Minibinder design against a helix-turn-helix transcriptional regulator

The target was a helix-turn-helix transcriptional regulator from Hyphomicrobiales.

Target sequence: MTPFGERVRQLRRERGLLLKDMAAHLGVSSAYLSALERGERGKPTWALIQGVLQYFNIIWDEADALARLADISDPRVRIDTAGTDPRATLLANRLAREIKALSEADLEKILAILDNAQEKGRRGPDSGAAAQEADRESSPRP

Starting binder: SLLRRKGLSKEERFEEALINFVNKMAYATVSFMKPVREGKAGEEEVKDFIMVMRKFYEYYMKELEEIAREQ

A model of the two together, with the target as the first chain:
């Protein structure tokens, strides 16, 4: 299941909406929408995303959040590690072979590692380490 | 329509439909500005945008018409 497909299914079920009714509204087959929710389709098109947002009456900040999930919801990802650290190539190839066998807990740990690495990169390469530490650990509590 | 489920008056449902129409058209337009600015809105993307705008227009005009016909 992709992040976008999972969120769409969650939104539909929370509202008590039938898959067939949603598919009819979007102008797609029930089979297509079911496969999209299960993450068996490619990255959703901009047009499909707008139809989904319209169906759920989602706009602005919440709509942007759902659209960003679609950007990371291609179930067939190609990872080009040419010219990078050899460990990146090893990691990518091991993931390709082993990812379906990883537990939910292990996936969450890996995602947490990536989130932490991204947070450090976003603060800049020469940010004060104390500033990053202060933001992350904060001052000791009274 | 989900609007009828709320127990709103006819006038309130008509106003909400107008607001939804404006908001969906505005958001779709703003959402499409990013690919345009990035040079990623080719012929197919523009056709998709026009199709979406027409579908939304038709959807909301039909909803307004149905509300207006209620007794």
């Amino acid at each position: 299941m992709t992040p976008f497909g999972e969120r769409v299914r969650q939104l539909r079920r929370e509202r008590g909406l039938l898959l067939k009714d949603m598919a009819a509204h979007l102008g797609v087959s029930s089979a297509y929408l079911s496969a999209l929710e299960r993450g068996e389709r490619g990255k959703p098109t901009w047009a499909l995303i707008q139809g989904v947002l319209q169906y759920f009456n989602i706009i602005w900040d919440e709509a942007d959040a759902l659209a960003r999930l679609a950007d990371i919801s291609d179930p067939r990802v190609r990872i080009d590690t040419a010219g990078t650290d050899p460990r990146a190539t090893l990691l990518a190839n091991r993931l390709a072979r082993e990812i379906k066998a990883l537990s939910e807990a292990d996936l969450e740990k890996i995602l947490a590692i990536l989130d932490n690495a991204q947070e450090k990169g976003r603060r800049g390469p020469d940010s004060g380490a104390a500033a990053q530490e202060a933001d992350r650990e904060s001052s000791p509590r009274p | 329509s989900l609007l009828r489920r709320k127990g709103l008056s006819k006038e309130e449902r008509f106003e909400e439909a107008l607001i939804n129409f404006v908001n969906k058209m505005a958001y779709a337009t703003v959402s499409f500005m990013k690919p345009v600015r990035e040079g990623k809105a080719g012929e197919e993307e523009v056709k998709d945008f026009i199709m979406v705008m027409r579908k939304f227009y038709e959807y909301y005009m039909k909803e307004l018409e149905e509300i207006a016909r209620e007794q």

Every structure and outcome described here was predicted by computer, and none was measured.

The first mutant had proline in place of Arg5, glutamate in place of Ala26, aspartate in place of Phe49 and arginine in place of Tyr59. Arg5 had no steady partner, while the others touched target Trp60, Trp46 and His25, respectively. It ranked far worse than the starting design, which remained the current lead. No reliable pose emerged. Acids beside two target tryptophans may have been costly, but no swap was isolated.

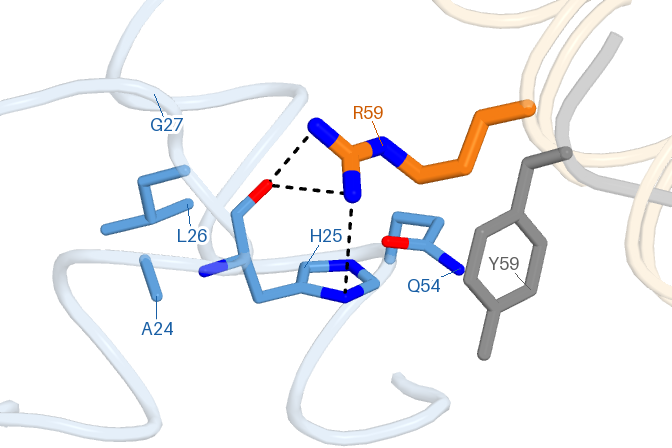
Arginine (orange) in place of binder Tyr59 (gray), with target residues including His25 and Gln54 in blue. In every panel, a dashed line is a polar contact in that particular model; the text counts only contacts that most of the models share.

Tyrosine went in place of Phe56, which lay on the binder's second helix against target Gln50 and Gln54. The mutant scored below the current lead. Tyr56 kept that packing and hydrogen-bonded to the Gln50 backbone, but binder Tyr60 lost its hydrogen bond to Gln54. The added hydroxyl may have disturbed more than it contributed.

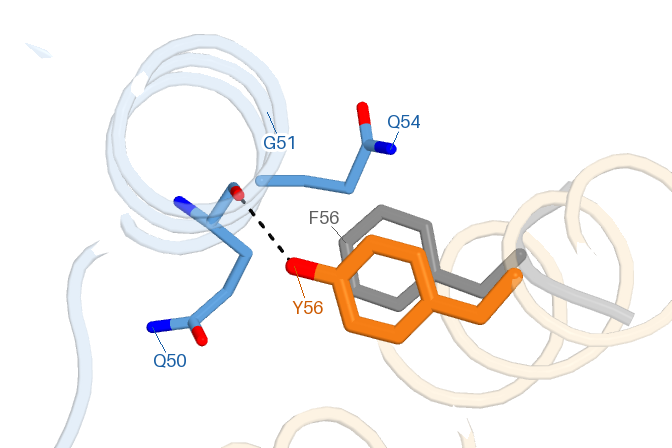
Tyrosine in place of binder Phe56, beside target Gln50, Gly51 and Gln54.

With threonine in place of Phe56, the ring against the target's two glutamines was removed. This underperformed the current lead in silico. Thr56 only grazed target Gln54, probably being too short to cover the same surface.

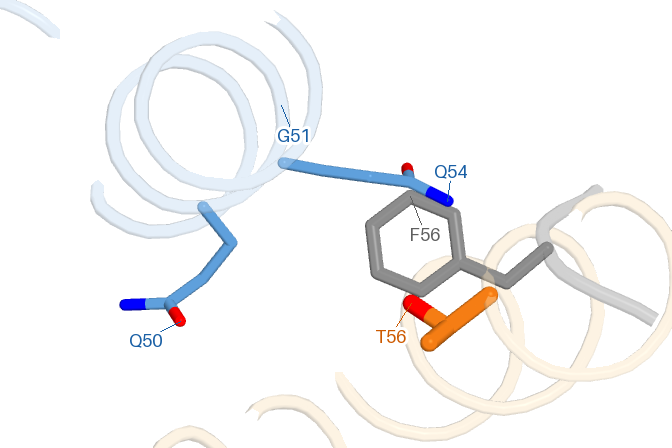
Threonine in place of binder Phe56, with target Gln50 and Gln54.

Leucine in place of Glu70 changed a binder loop residue with no steady target contact. The ranking was essentially unchanged, and leucine found no partner either.

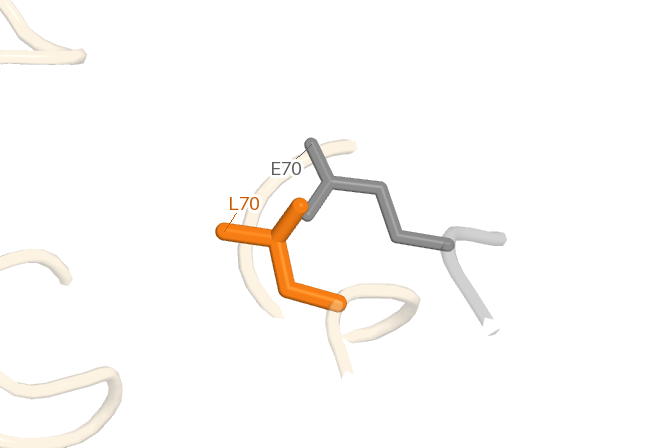
Leucine in place of binder Glu70, with no target residue close enough to draw.

Arginine was tried in place of Phe56, opposite target Gln50 and Gln54. It ranked worse than the current lead and gave no dependable pose. A flexible, charged chain was presumably a poor substitute for a flat ring.

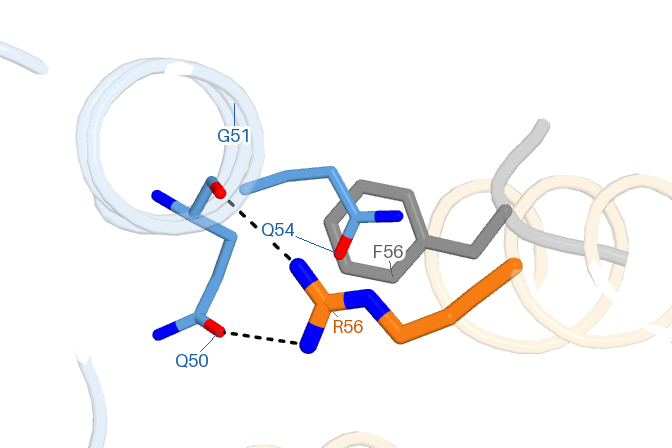
Arginine in place of binder Phe56, near target Gln50 and Gln54.

Another mutant put leucine in place of Asn20, alanine in place of Tyr27, phenylalanine in place of Ala28 and aspartate in place of Phe56. Tyr27 had packed against target Leu53, Trp60 and Ala63 and hydrogen-bonded to Asp64. Asn20 had brushed target Asn57, Ala28 had touched target Trp46, and Phe56 had covered the glutamines. The result scored far below the current lead, with an uncertain pose. Losing two aromatic rings and crowding Trp46 were both plausible causes.

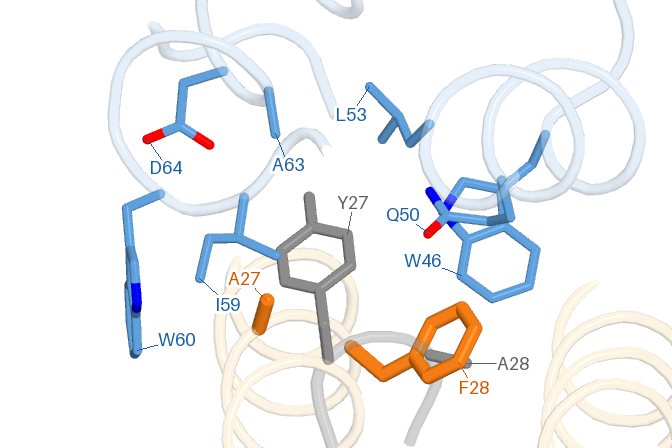
Alanine in place of binder Tyr27 and phenylalanine in place of Ala28, with target Trp46, Leu53, Trp60 and Asp64.

Next came aspartate in place of Asn20, arginine in place of Lys24, methionine in place of Phe32 and tyrosine in place of Phe56. On the first helix, Lys24 had lain against target Gln54, Asn57 and Ile59, hydrogen-bonding to Asn57, which Asn20 also brushed. Phe32 had touched target Trp46, and Phe56 the glutamines. This mutant outperformed the start in silico and became the current lead, with all four swaps carried forward.

Arg24 hydrogen-bonded to the backbone of target Ile58, Met32 stayed on Trp46, Tyr56 bonded to the Gln50 backbone, and Asp20 had no steady contact. Since tyrosine alone had been unfavorable, the gain probably involved the other swaps. Arginine, whose guanidinium group suits backbone carbonyls, was one candidate.

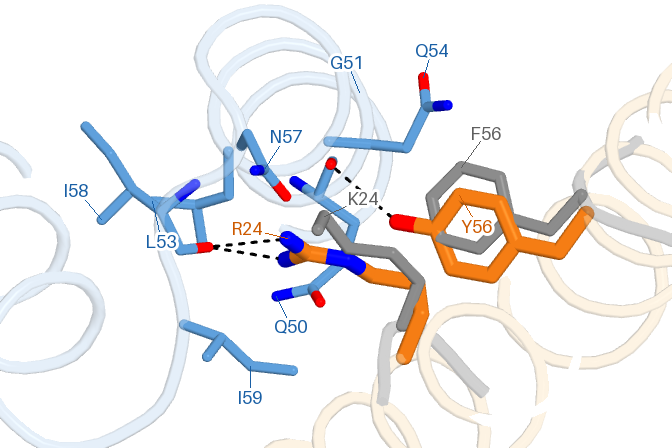
Arginine in place of binder Lys24 and tyrosine in place of Phe56, with target Gln50, Gln54, Ile58 and Ile59.

Tryptophan in place of Asn23 was combined with valine in place of Tyr27, tyrosine in place of Met32 and methionine in place of Phe49. Asn23 had skimmed target Ile59 and Trp60, Tyr27 had touched those and target Leu53, Ala63 and Asp64, and the other two had met target Trp46. The mutant ranked far worse than the current lead. Trp23 packed against Ile59 and Trp60, and the Trp46 contacts survived, but Val27 lost Leu53, Ala63 and the hydrogen bonds to Asp64. That loss seemed the likeliest cause, though it was not tested alone.

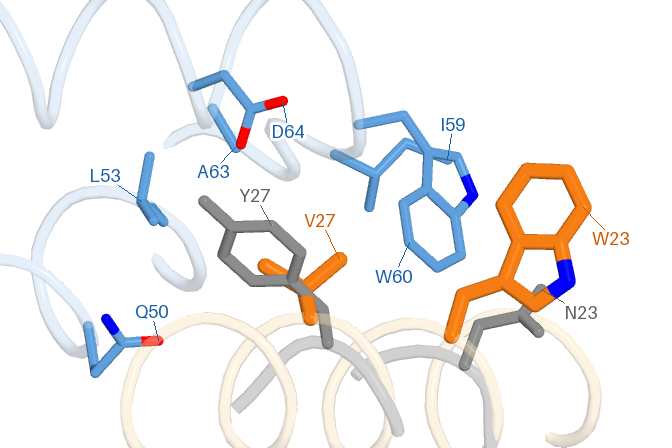
Valine in place of binder Tyr27 and tryptophan in place of Asn23, with target Ile59, Trp60 and Asp64.

Arginine went in place of Tyr56, which had packed against target Gln50 and Gln54 and bonded to the Gln50 backbone. It scored below the current lead. Arg56 kept only Gln54, again suggesting that a ring covered this stretch of helix better.

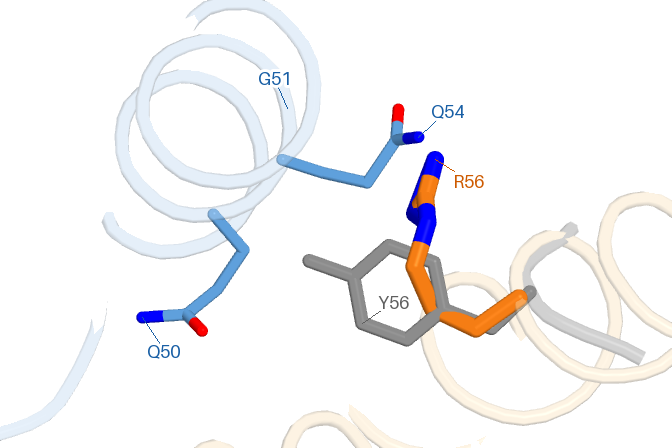
Arginine in place of binder Tyr56, beside target Gln50 and Gln54.

Leucine in place of Arg24 changed the side chain that touched target Gln54 and Ile59 and bonded to the Ile58 backbone. The mutant underperformed the current lead in silico. Leucine preserved the packing but could not donate the hydrogen bond, which suggested that arginine's polar tip mattered. Other contacts shifted too, with binder Ser31 losing its bond to target Gln50.

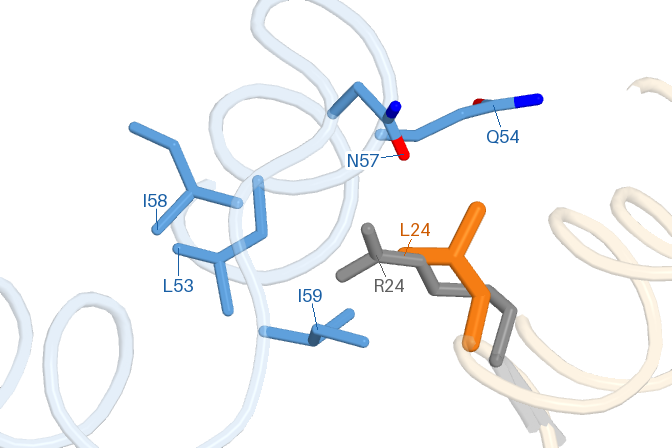
Leucine in place of binder Arg24, with target Gln54, Ile58 and Ile59.

Methionine was put in place of Pro35, a first-helix residue with no steady target contact. This ranked better and became the current lead. Met35 reached target Trp46, and its flexible, nonpolar chain probably helped bury the indole ring. Removing a proline may also have steadied the helix.

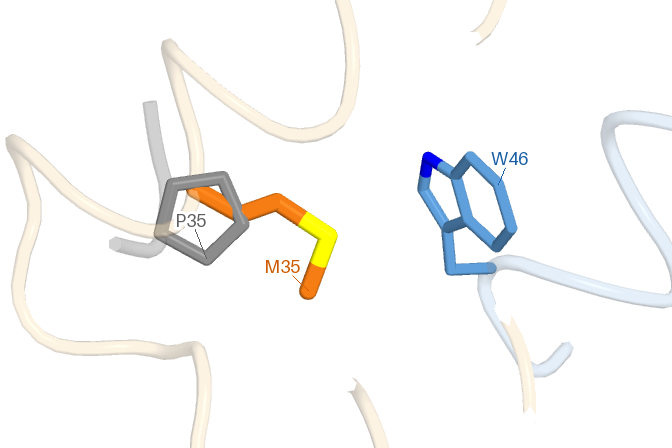
Methionine in place of binder Pro35, beside target Trp46.

Two loop swaps followed, tyrosine in place of Leu3 and proline in place of Lys40. Leu3 had grazed target Arg15, and Lys40 had sat near the like charge of target Lys43. The mutant scored about level with the current lead and was not kept. Neither new residue held a target contact, so the charge repulsion had probably mattered little.

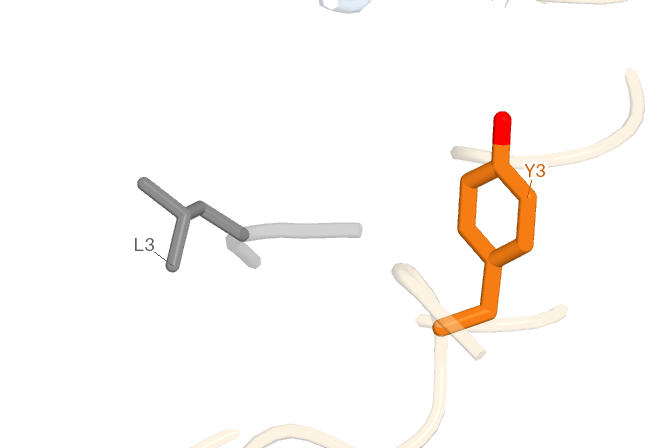
Tyrosine in place of binder Leu3, with the old binder laid onto the new pose and no target residue near enough to draw.

One mutant carried histidine in place of Arg24, threonine in place of Ser31, arginine in place of Tyr56 and asparagine in place of Tyr59. In the current lead, Arg24 bonded to the backbones of target Leu53 and Ile58, and Ser31 to target Trp46 and Gln50. Tyr56 covered the glutamines, and Tyr59 brushed target His25 and Gln54. The combination ranked worse. His24 traded the backbone bonds for one to target Asn57, Thr31 lost Gln50, Arg56 kept tyrosine's contacts, and Asn59 grazed Gln54. New hydrogen bonds from binder Asp20 and Asn23 apparently did not compensate.

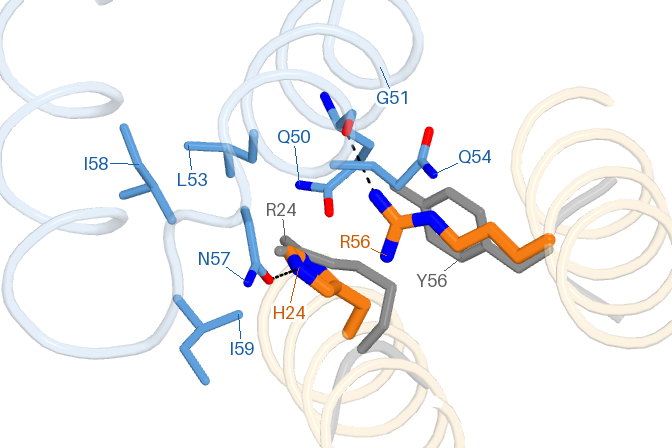
Histidine in place of binder Arg24 and arginine in place of Tyr56, with target Gln50, Leu53, Asn57 and Ile58.

Threonine in place of Ser31, the partner of target Trp46 and Gln50, was then tried alone. It roughly tied with the current lead, and serine stayed. Only the Trp46 bond remained, suggesting that the Gln50 bond was dispensable and that the previous decline involved the other swaps.

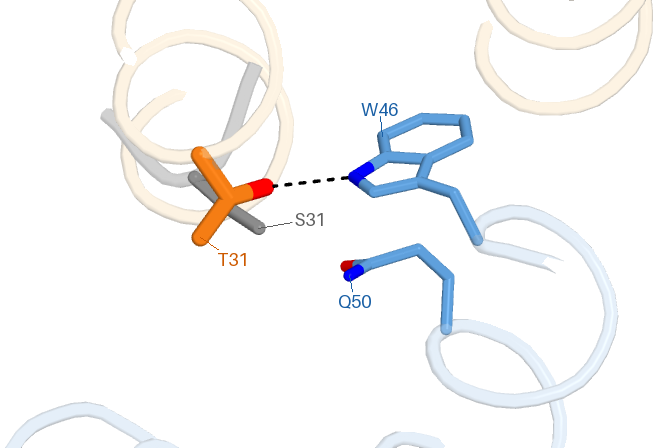
Threonine in place of binder Ser31, with target Trp46 and Gln50.

Glutamate in place of Asp48 lengthened a second-helix side chain resting on target Ala47. The ranking hardly moved, and aspartate was retained. Glu48 added hydrogen bonds to the backbone of target Trp46 and Ala47, perhaps offset by the cost of ordering a longer chain.

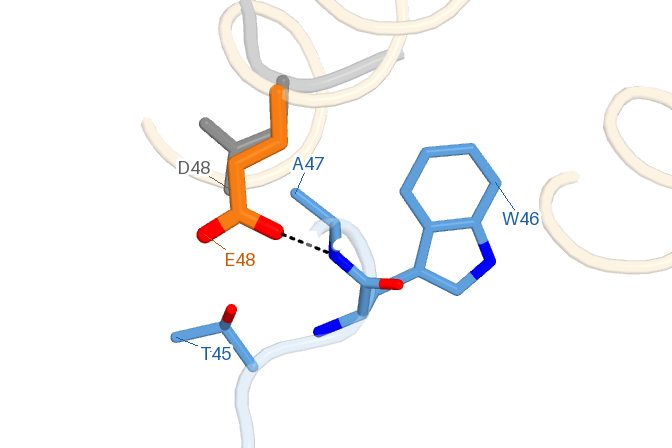
Glutamate in place of binder Asp48, near target Thr45, Trp46 and Ala47.

Alanine went in place of Asn23, which lightly touched target Ile59 and Trp60. The mutant scored on a par with the current lead and was set aside. Ala23 made the same faint contacts, and binder Ala26 lost its packing against Trp60 at no evident cost.

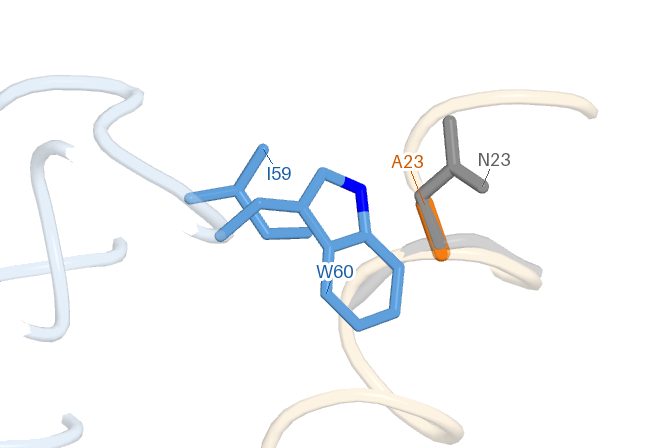
Alanine in place of binder Asn23, with target Ile59 and Trp60.

Serine in place of Ile19 altered a first-helix position without a steady target partner. It ranked about the same, leaving the current lead unchanged. Serine likewise stayed out of the interface.

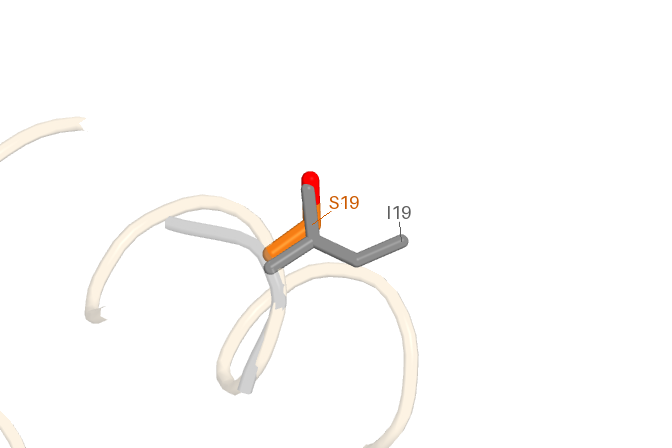
Serine in place of binder Ile19, with no target residue in drawing range.

Valine in place of Ala26 was paired with phenylalanine in place of Tyr56. Ala26 had touched target Trp60, and Tyr56 target Gln50 and Gln54. The mutant scored above the current lead and replaced it. Val26 stayed against Trp60, now joined by binder Asn23. Phe56 kept its packing without the backbone bond, and binder Tyr59 settled against target His25 and Gln54. Valine may have covered the tryptophan better, and phenylalanine had beaten tyrosine earlier, but their shares could not be separated.

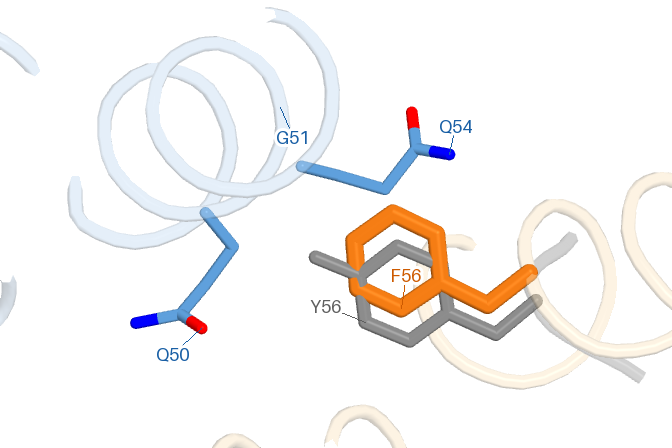
Phenylalanine in place of binder Tyr56, beside target Gln50, Gly51 and Gln54.

Another mutant had phenylalanine in place of Tyr27, isoleucine in place of both Met32 and Met35, and serine in place of Phe56. Tyr27 had bonded to target Asp64, the methionines had touched target Trp46, and Phe56 had covered the glutamines. In silico it underperformed the current lead by a wide margin. Phe27 kept most of the packing but lost the hydrogen bonds, both isoleucines still met Trp46, and Ser56 offered only a bond to target Gln54. The missing hydroxyl at 27 and ring at 56 were plausible contributors.

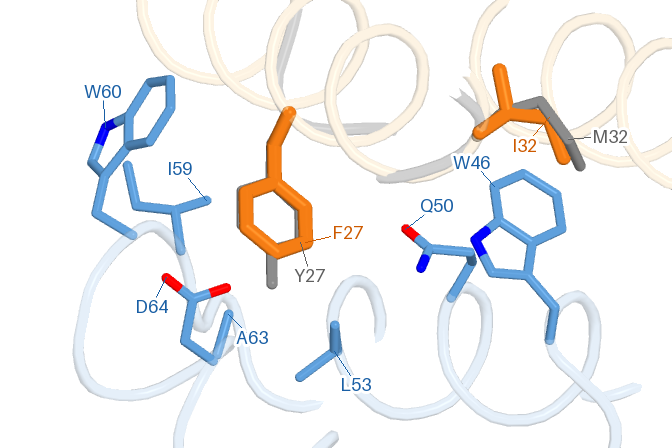
Phenylalanine in place of binder Tyr27 and isoleucine in place of Met32, with target Trp46, Trp60 and Asp64.

The best design overall carried Asp20, Arg24, Val26, Met32 and Met35, with Phe56 restored. It ranked far better than the start, and its interface was predicted with confidence.

Final binder: SLLRRKGLSKEERFEEALIDFVNRMVYATVSMMKMVREGKAGEEEVKDFIMVMRKFYEYYMKELEEIAREQ

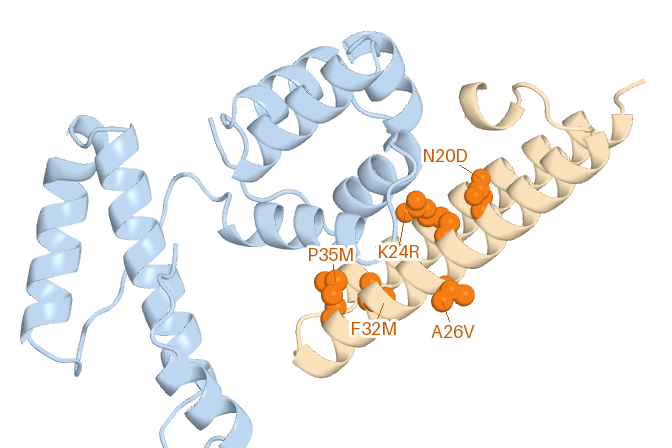
The final complex, with the target pale blue, the binder pale orange and side chains that differ from the start as orange spheres.

The predictions favored nonpolar cover for the target's two tryptophans. Binder Ala28, Met32, Met35, Phe49 and Val52 surrounded target Trp46, with serine or threonine at 31 supplying a hydrogen bond, and Met35 was the one swap that helped on its own. Binder Val26 and Tyr27 covered target Trp60, with the tyrosine also bonding to target Asp64. Arginine was preferred at binder position 24, where it reached the target's backbone, and phenylalanine at 56, across target Gln50 and Gln54.

The predictions disfavored small or charged residues at binder position 56 and leucine at 24. Every mutant lacking Tyr27 ranked far worse, as did the one with acids at 26 and 49, although all of these carried other swaps. Extra hydrogen bonds did not reliably improve predicted binding, and swaps confined to positions outside the interface made little difference.